Biochemist: The target is an ArnR1-like winged helix-turn-helix domain-containing protein from Nitrososphaera viennensis: MFHSSDAMSSPETRIGYLARVMKVLIENDGITVTNLAMLSRTNHKRCNVLLARLEQRGFVKIRTKGKRRYVILTERGTTFARRVVEVSQLQFWLCA

The starting antibody Fv is: VH: EVQLQQSGPVLVKPGASVKISCKASGYDFVRSTIHWVRQSNGKSLEWIGRIHIVNGAQSYKHNFKDKASLTVDKSSSTAYMELHSLTSEDSAVYYCARGRLAYWGQGTTLTVSS VL: QAVVTQESALTTSPGETVTLTCRSSTGAVIDGFSPNWVQEKPDHLFTGLIAGSSNGNPGVPARFSGSLIGDKAALTITGAQTEDEAIYFCALLDFDIYVFGGGTKLTVL

Modelled complex:
């Protein structure tokens, strides 16, 4: 039986989850994956899946120093993150 | 809209400790990080450290690890920097900043004099 | 160890395009260094202009842009204004810490 902690936690939309992570990255350059997951209210596994996709698309760089993995928005990533947050804010305004 | 209001100027003797405050308003303080920077004698800026507000996680530049201690009070939206074992070389203007260094406080002048 | 180097001073005229540069002693400045540009105006008025992006931070005039040119970070002011006379600091991200350059004094005559 397959269970994911993400599947058991919330029926959040894909854009809502992405926006939570992007808000943290906009405010916190050079954050560890552990702190990013904590501040975004997600888990390490779900966070790493998203980060791998973002890195593949050139939106983040992940740099390793010792046991720590640091997440850094690229130029394209910063533009993308700002737009995701803007869309999320518009959705909230319209649905309120 | 976004404001970082710092505590006033401080004059102390060598060996003292001081605590500088940075009160935030006009944004989501809890999801942010507060950075601390100093400028000595009109020279270049030195980044001291940062603190993630939600969990208190800290990073320091190596030469400030024993000089500075960063804390937060979420209920008052205030970040603090305590500076220890002050010498005249610590005389500077100290700033808090947030939003990946986008928004800065007005600065706190620290004078360490005998 | 890392030293971030900027021009000590530059002079331009209103309406001209001027480019400030920022170099790291440890190698080429790449996107993962998250170049930041901070403006200091008189009476210790600091404003962050650029945070690792080509476009300015929210509220920053459109004439300010960031880029990577060769092995350096660059701040370009397209159509400089007299109020742009200021000191401009570059900051580069080394994992989770920032390293500031010495600042460039820009004079607009």
């Amino acid at each position: 039986m397959f269970h994911s902690s993400d599947a058991m936690s919330s029926p959040e939309t894909r854009i809502g989850y992405l926006a939570r992570v992007m808000k943290v990255l906009i405010e916190n350059d050079g954050i560890t994956v552990t702190n990013l997951a904590m501040l975004s209210r997600t888990n390490h596994k779900r966070c790493n899946v998203l980060l791998a996709r973002l890195e593949q698309r050139g939106f983040v760089k992940i740099r390793t120093k010792g046991k720590r993995r640091y997440v850094i928005l690229t130029e394209r990533g910063t533009t993308f993150a700002r737009r995701v947050v803007e869309v999320s804010q518009l959705q909230f305004w319209l649905c309120a | 809209e976004v404001q970082l209001q710092q505590s006033g100027p401080v004059l102390v003797k060598p060996g003292a400790s001081v605590k500088i405050s940075c009160k935030a308003s006009g944004y989501d303080f809890v999801r942010s990080t507060i950075h601390w920077v100093r400028q000595s004698n009109g020279k270049s800026l030195e980044w001291i450290g940062r603190i993630h507000i939600v969990n208190g996680a800290q990073s320091y530049k190596h030469n400030f690890k024993d000089k500075a201690s960063l804390t937060v009070d979420k209920s008052s939206s205030t970040a603090y920097m305590e500076l220890h074992s002050l010498t005249s070389e610590d005389s500077a203007v100290y700033y808090c900043a947030r939003g990946r260094l986008a928004y800065w406080g007005q600065g706190t002048t620290l004078t360490v004099s005998s | 160890q890392a030293v971030v180097t900027q021009e000590s001073a530059l002079t331009t005229s209103p309406g001209e395009t001027v480019t400030l540069t920022c170099r790291s002693s440890t190698g080429a400045v790449i996107d993962g260094f998250s170049p930041n540009w901070v403006q200091e105006k008189p009476d210790h008025l600091f404003t962050g202009l650029i945070a690792g992006s080509s476009n300015g931070n929210p509220g920053v005039p459109a004439r300010f842009s960031g880029s990577l040119i060769g092995d350096k970070a660059a701040l370009t002011i397209t159509g400089a204004q007299t109020e742009d006379e200021a000191i401009y600091f570059c900051a580069l991200l080394d994992f989770d810490i920032y390293v500031f350059g010495g600042g460039t004094k820009l004079t607009v005559l």

Where do they meet?

Structural biologist: Numbering sequentially along each chain, the heavy-chain loops cover target Glu27, Asn28, Asp29 and the helix bearing Asn35 and Leu39. The light-chain loops also reach Asp29, plus the target's strands around Arg63 and Tyr70 and its Glu75 to Arg82 helix. All structures and outcomes here are computed, not measured.

Biochemist: In round one, how does light-chain Phe33Leu compare with the start, our reference?

Structural biologist: It is predicted to bind better and becomes the reference. Either side chain only grazes target Arg63, so local contacts don't explain this. Elsewhere, heavy-chain Arg100 gains contact with target Leu73 and a hydrogen bond to Thr78.

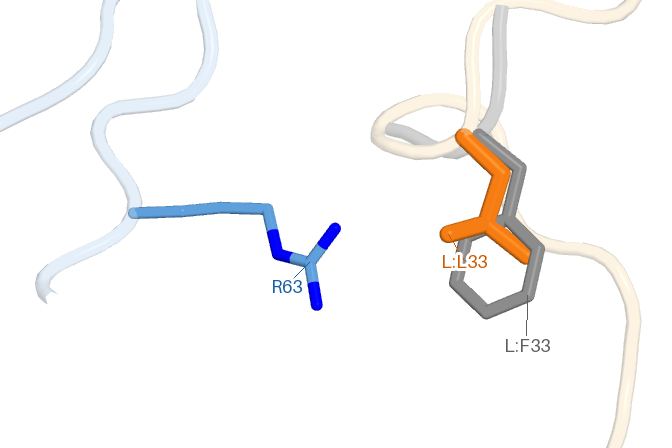
Light-chain Phe33Leu near target Arg63, with the old side chain gray, the new orange and target residues blue. In every panel, a dashed line is a polar contact in that particular model; the description keeps to bonds found in a majority of the models.

Biochemist: Does heavy-chain Arg98His with light-chain Ser54Arg weaken binding?

Structural biologist: Yes, in the prediction. His98 loses arginine's salt bridge to target Glu27, while Arg54 touches target Glu75 without serine's hydrogen bond. Either loss could be responsible.

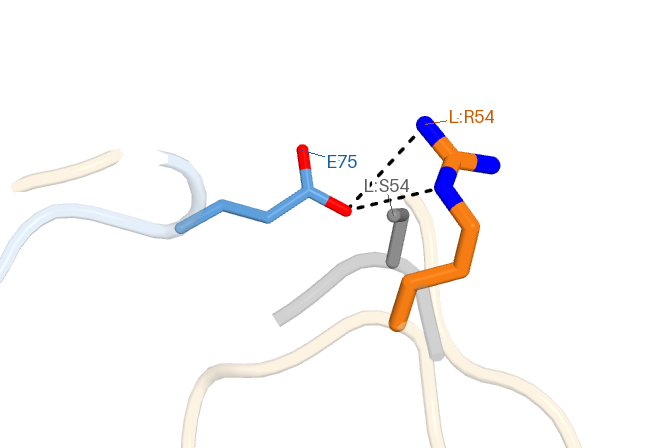
Light-chain Ser54Arg beside target Glu75.

Biochemist: Is binding gained or reduced with heavy-chain Arg31Asp and light-chain Gly32Asp?

Structural biologist: Predicted binding is reduced. The aspartates form salt bridges to target Lys23 and Arg63 respectively, but heavy-chain position 31 gives up hydrogen bonds to target Asn28 and Leu39. The new charge pairs apparently don't compensate.

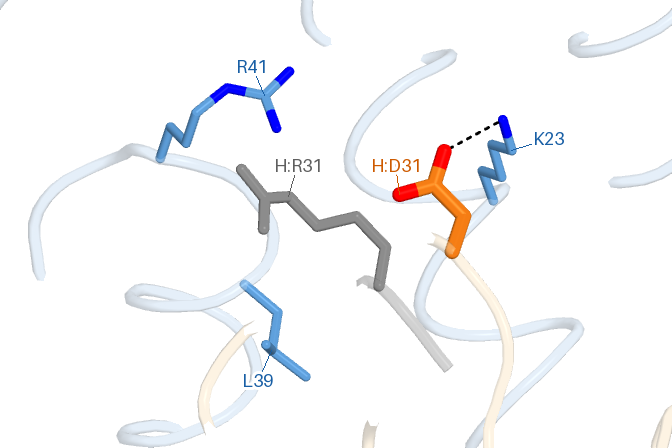
Heavy-chain Arg31Asp with target Lys23, Leu39 and Arg41.

Biochemist: Do heavy-chain Arg100Gln and light-chain Ser53Gln raise, lower or preserve binding?

Structural biologist: They lower modelled binding sharply. Arg100 pairs with target Asp29, hydrogen-bonds to Thr78 and lies against Ile26 and Leu73; the shorter, neutral glutamine hardly engages. That probably outweighs Gln53's new hydrogen bond to target Arg82.

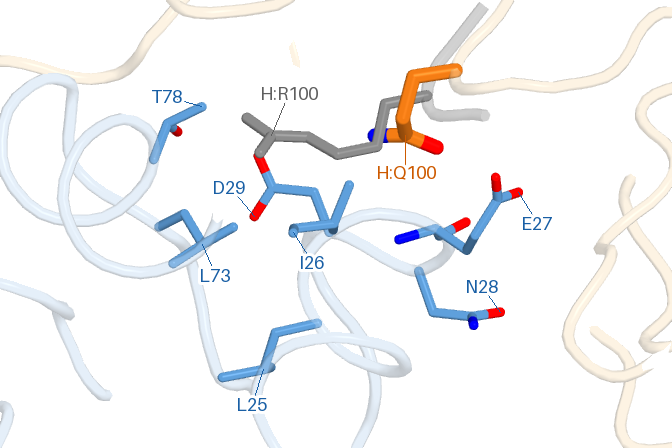
Heavy-chain Arg100Gln with target Ile26, Asp29, Leu73 and Thr78.

Biochemist: True or false: light-chain Asp94Ser with Asp96Leu binds less tightly than the reference.

Structural biologist: True, it is predicted to bind far less tightly. In the reference, Asp94 skims target Arg63 and Asp96 rests on target Tyr70. The variant cannot be placed reliably, so its contacts offer no explanation.

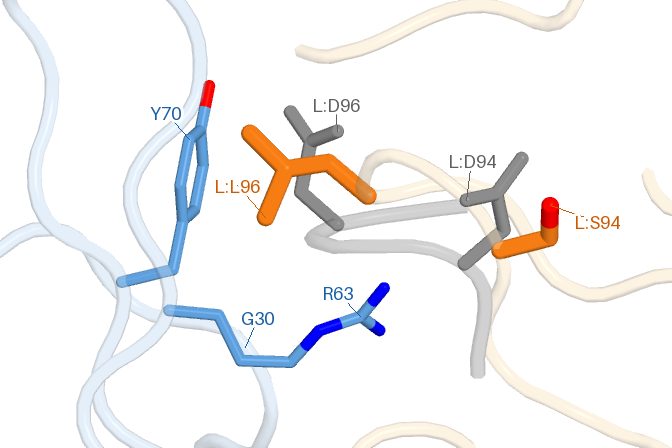
Light-chain Asp94Ser and Asp96Leu laid onto the earlier pose, with target Gly30, Arg63 and Tyr70.

Biochemist: How does light-chain Leu93Arg compare?

Structural biologist: Its predicted affinity falls far short. Arginine keeps leucine's contacts with target Asp29 and Ile72 and adds a salt bridge to Asp29, but light-chain Asp31 loses contacts with target Thr74 and the Glu75 backbone. The longer, charged side chain may displace its neighbours.

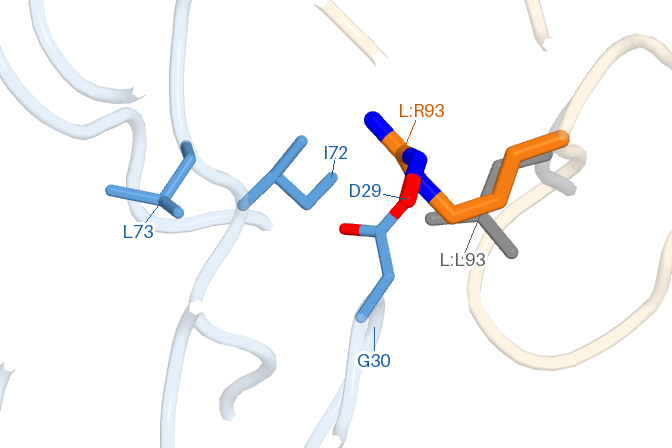
Light-chain Leu93Arg with target Asp29, Gly30, Ile72 and Leu73.

Biochemist: Does heavy-chain Ser32Thr with light-chain Tyr98Leu weaken binding?

Structural biologist: Yes, it is expected to. Thr32, like serine, only brushes target Glu27 and Asn28, and Leu98 loses tyrosine's marginal contact with target Asp29. Such small changes leave the cause unclear.

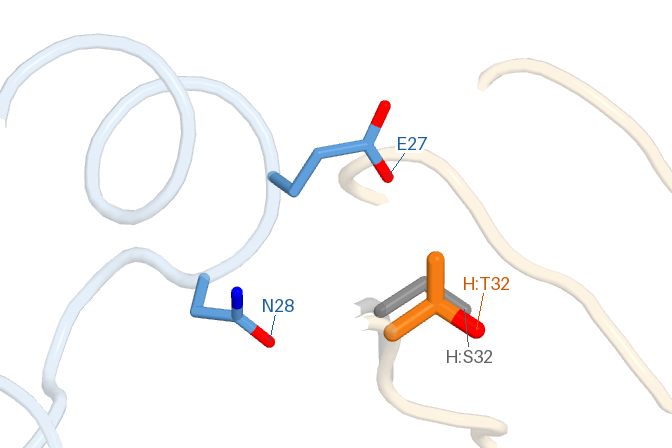
Heavy-chain Ser32Thr near target Glu27 and Asn28.

Biochemist: Is binding gained or reduced with heavy-chain Arg31Ile and Ala57Glu?

Structural biologist: Gained, by prediction, and both swaps enter the reference. Ile31 sits against target Lys23 and Leu39, keeps the backbone hydrogen bond to Asn28 and removes a positive charge near Arg41. Where alanine scarcely reaches, Glu57 hydrogen-bonds to target Asn35 and pairs with Arg68. Better charge matching at either position could help.

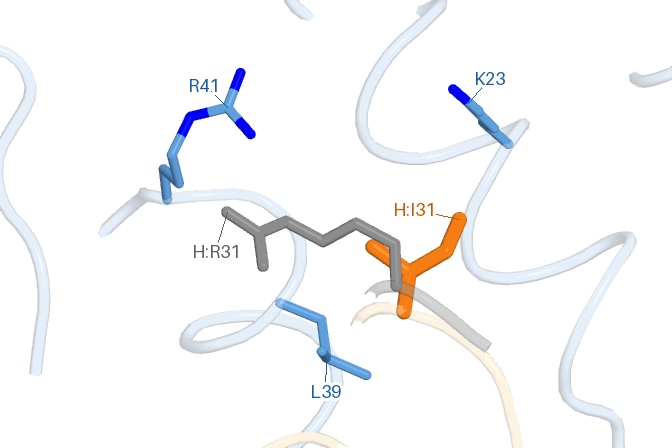
Heavy-chain Arg31Ile with target Lys23, Leu39 and Arg41.

Biochemist: Do light-chain Ile30Ala and Gly56Arg raise, lower or preserve binding?

Structural biologist: They preserve predicted binding, so the reference stays. Position 30 makes no lasting contact either way. Arg56 gains a hydrogen bond to target Arg82, but through its backbone.

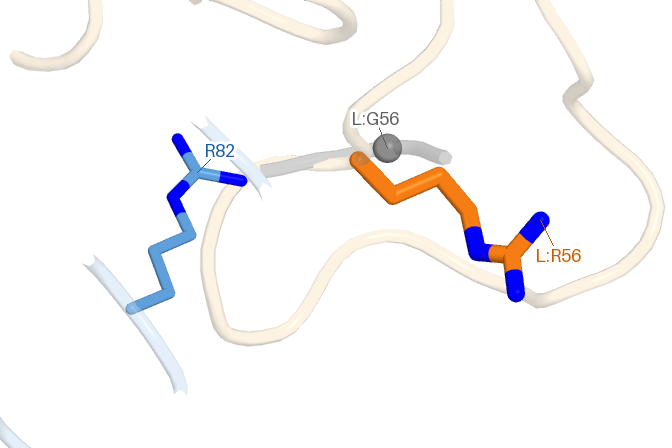
Light-chain Gly56Arg near target Arg82.

Biochemist: True or false: light-chain Leu93Gly binds less tightly.

Structural biologist: True, as modelled. Glycine gives up the packing against target Asp29 and Ile72. Since arginine also fares worse, a medium-sized nonpolar side chain seems to fit here.

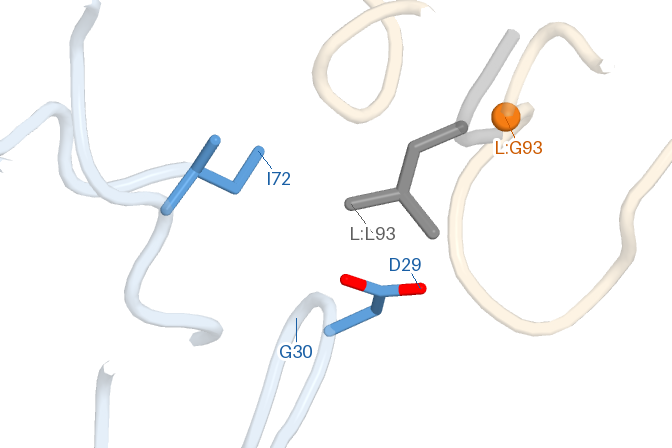
Light-chain Leu93Gly with target Asp29, Gly30 and Ile72.

Biochemist: How does light-chain Asn55Asp compare with the reference?

Structural biologist: Their predicted affinities match closely. Both residues barely reach target Arg82, perhaps too loosely for the added charge to matter. The swap isn't kept.

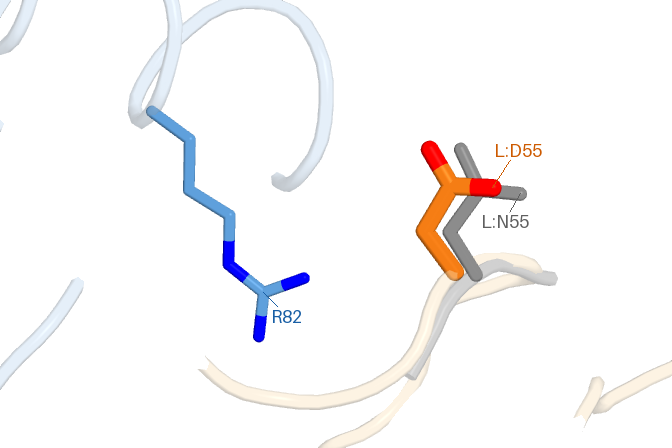
Light-chain Asn55Asp near target Arg82.

Biochemist: Does light-chain Gly56Arg alone weaken binding?

Structural biologist: No, computed binding looks unaffected, and the reference stands. A glancing contact with target Arg82 again becomes a backbone hydrogen bond. Light-chain Asn55 gains contact with target Thr78 as light-chain Ser53 loses it, suggesting an even trade.

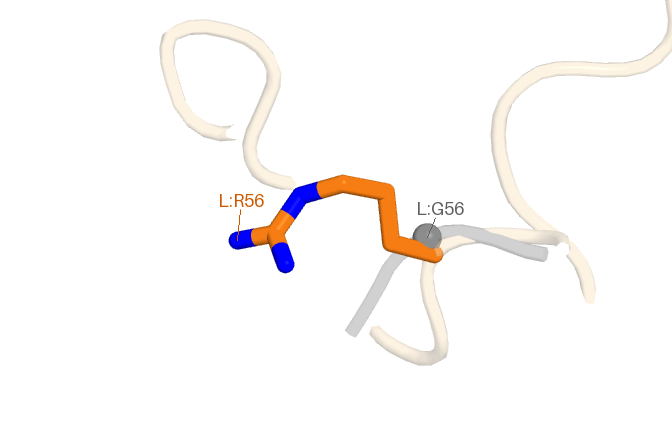
Light-chain Gly56Arg, with no target residue close enough to draw.

Biochemist: Is binding gained or reduced with heavy-chain Gly99Asn and Arg100Met?

Structural biologist: Reduced, the prediction says. Asn99 hydrogen-bonds to target Glu27, as glycine's backbone does. Met100 still touches target Asp29 but loses the salt bridge and the Thr78 hydrogen bond. As in the glutamine round, losing arginine's charged tip is a plausible cause, though neither round isolates it.

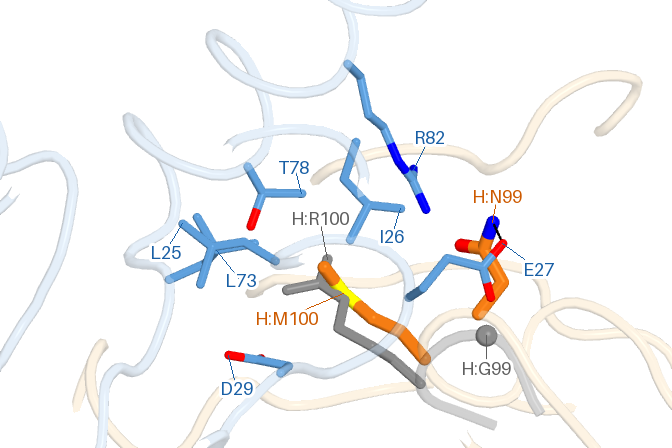
Heavy-chain Gly99Asn and Arg100Met with target Ile26, Glu27, Asp29 and Thr78.

Biochemist: Do heavy-chain His52Leu and light-chain Ile97His raise, lower or preserve binding?

Structural biologist: They raise predicted binding, and both join the reference. Leu52 settles against target Asn35, which histidine only skims, while position 97 has no steady contact before or after. That hints at the leucine, but the swaps aren't separated.

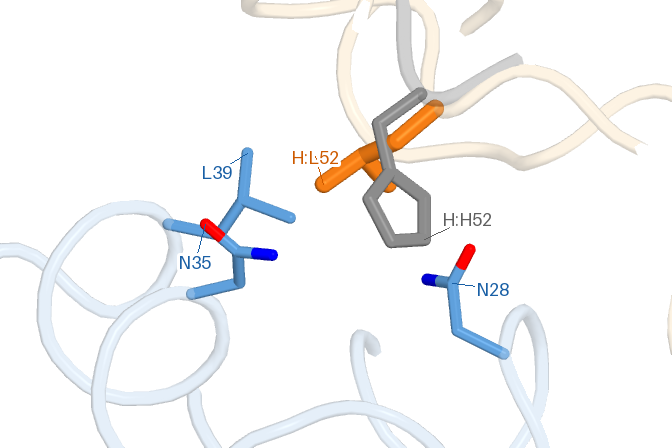
Heavy-chain His52Leu with target Asn28, Asn35 and Leu39.

Biochemist: True or false: light-chain Phe95Asp binds less tightly.

Structural biologist: True, according to the prediction. Phenylalanine spreads across target Arg63, Thr64, Lys65 and Tyr70. Aspartate keeps Tyr70 and pairs with Lys65, apparently a poor exchange for the ring's broad packing. Heavy-chain Glu57 also loses its bridge to target Arg68.

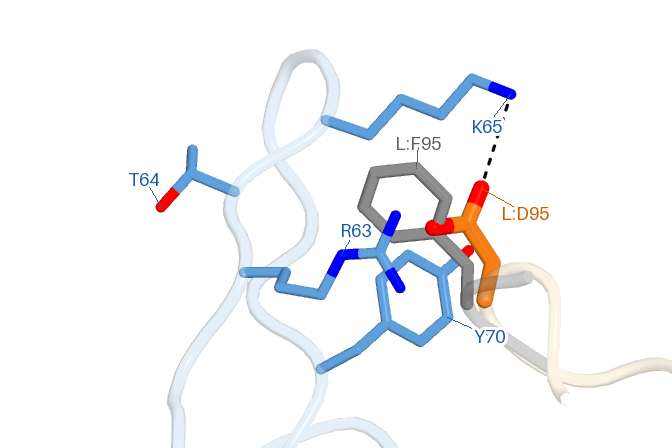
Light-chain Phe95Asp with target Arg63, Thr64, Lys65 and Tyr70.

Biochemist: How does heavy-chain Ser32Asp with light-chain Asp31Asn compare?

Structural biologist: Its expected affinity falls short. Asp32 puts a negative charge beside target Glu27. Asn31 trades aspartate's contacts with target Thr74 and Glu75 for a backbone hydrogen bond to Lys61, and light-chain Ser34 and Ser54 lose their hydrogen bonds to the target. Repulsion, rearrangement or both may contribute.

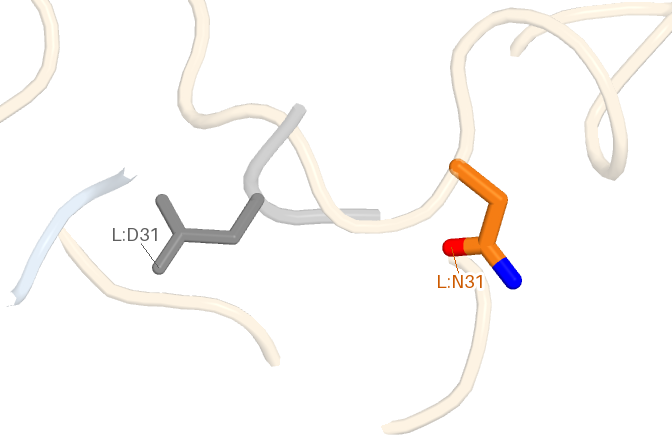
Light-chain Asp31Asn, with the old binder laid onto the new pose and no target residue close enough to draw.

Biochemist: Do heavy-chain Glu57Asp and Gly99Arg weaken binding?

Structural biologist: No, predicted binding is about the same, and neither is kept. The shorter Asp57 holds target Asn35 but loses Arg68, while Arg99 makes fuller contact with target Glu27 than glycine does. The effects may cancel.

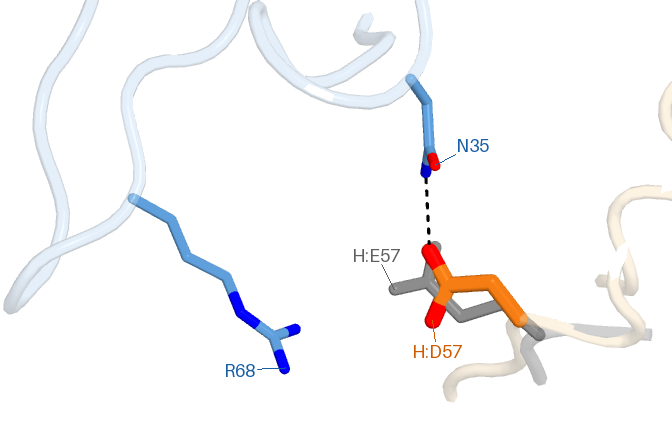
Heavy-chain Glu57Asp with target Asn35 and Arg68.

Biochemist: Is binding gained or reduced with heavy-chain Ile31Phe and light-chain Asp31Gly?

Structural biologist: Neither; modelled binding is roughly unchanged, and the reference stays. Phe31 keeps target Lys23 and Asn28, exchanging Leu39 for Val24 and Glu27. Gly31 shifts from target Thr74 and Glu75 to Lys61, as asparagine does, so that shift need not be costly, or is offset here.

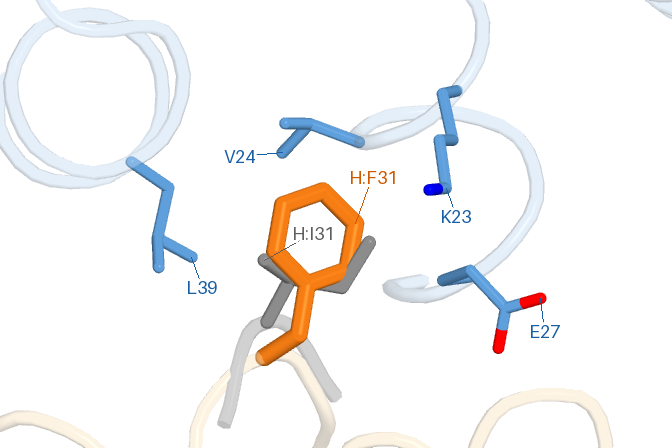
Heavy-chain Ile31Phe with target Lys23, Val24, Glu27 and Leu39.

Biochemist: Which design comes out best?

Structural biologist: The one carrying heavy-chain Arg31Ile, His52Leu and Ala57Glu with light-chain Phe33Leu and Ile97His. It has a confidently modelled interface and is predicted to bind far better than the start: VH: EVQLQQSGPVLVKPGASVKISCKASGYDFVISTIHWVRQSNGKSLEWIGRILIVNGEQSYKHNFKDKASLTVDKSSSTAYMELHSLTSEDSAVYYCARGRLAYWGQGTTLTVSS VL: QAVVTQESALTTSPGETVTLTCRSSTGAVIDGLSPNWVQEKPDHLFTGLIAGSSNGNPGVPARFSGSLIGDKAALTITGAQTEDEAIYFCALLDFDHYVFGGGTKLTVL

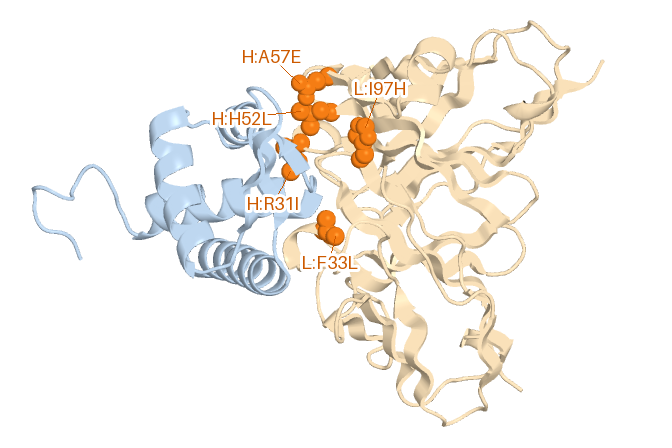
The final complex, target pale blue and binder pale orange, with side chains that differ from the start as orange spheres.

Biochemist: What does this target want from a binder?

Structural biologist: The predictions favor arginines at heavy-chain 98 and 100, facing target Glu27 and Asp29. They also favor nonpolar side chains at heavy-chain 31 and 52, against target Lys23, Leu39 and Asn35, and an acid at heavy-chain 57 near target Asn35 and Arg68. All of those preferences are inferred from paired swaps.

Single swaps support light-chain Leu33, for unclear reasons, light-chain Leu93 against target Asp29 and Ile72, and light-chain Phe95 across the target's strands. Light-chain positions 30, 55 and 56 tolerate the changes tried.

The predictions argue against an acid beside target Glu27, replacing light-chain Asp94 and Asp96 together, and stripping or charging the nonpolar side chains at the interface. At light-chain 93 and 95, even a new salt bridge comes with weaker predicted binding.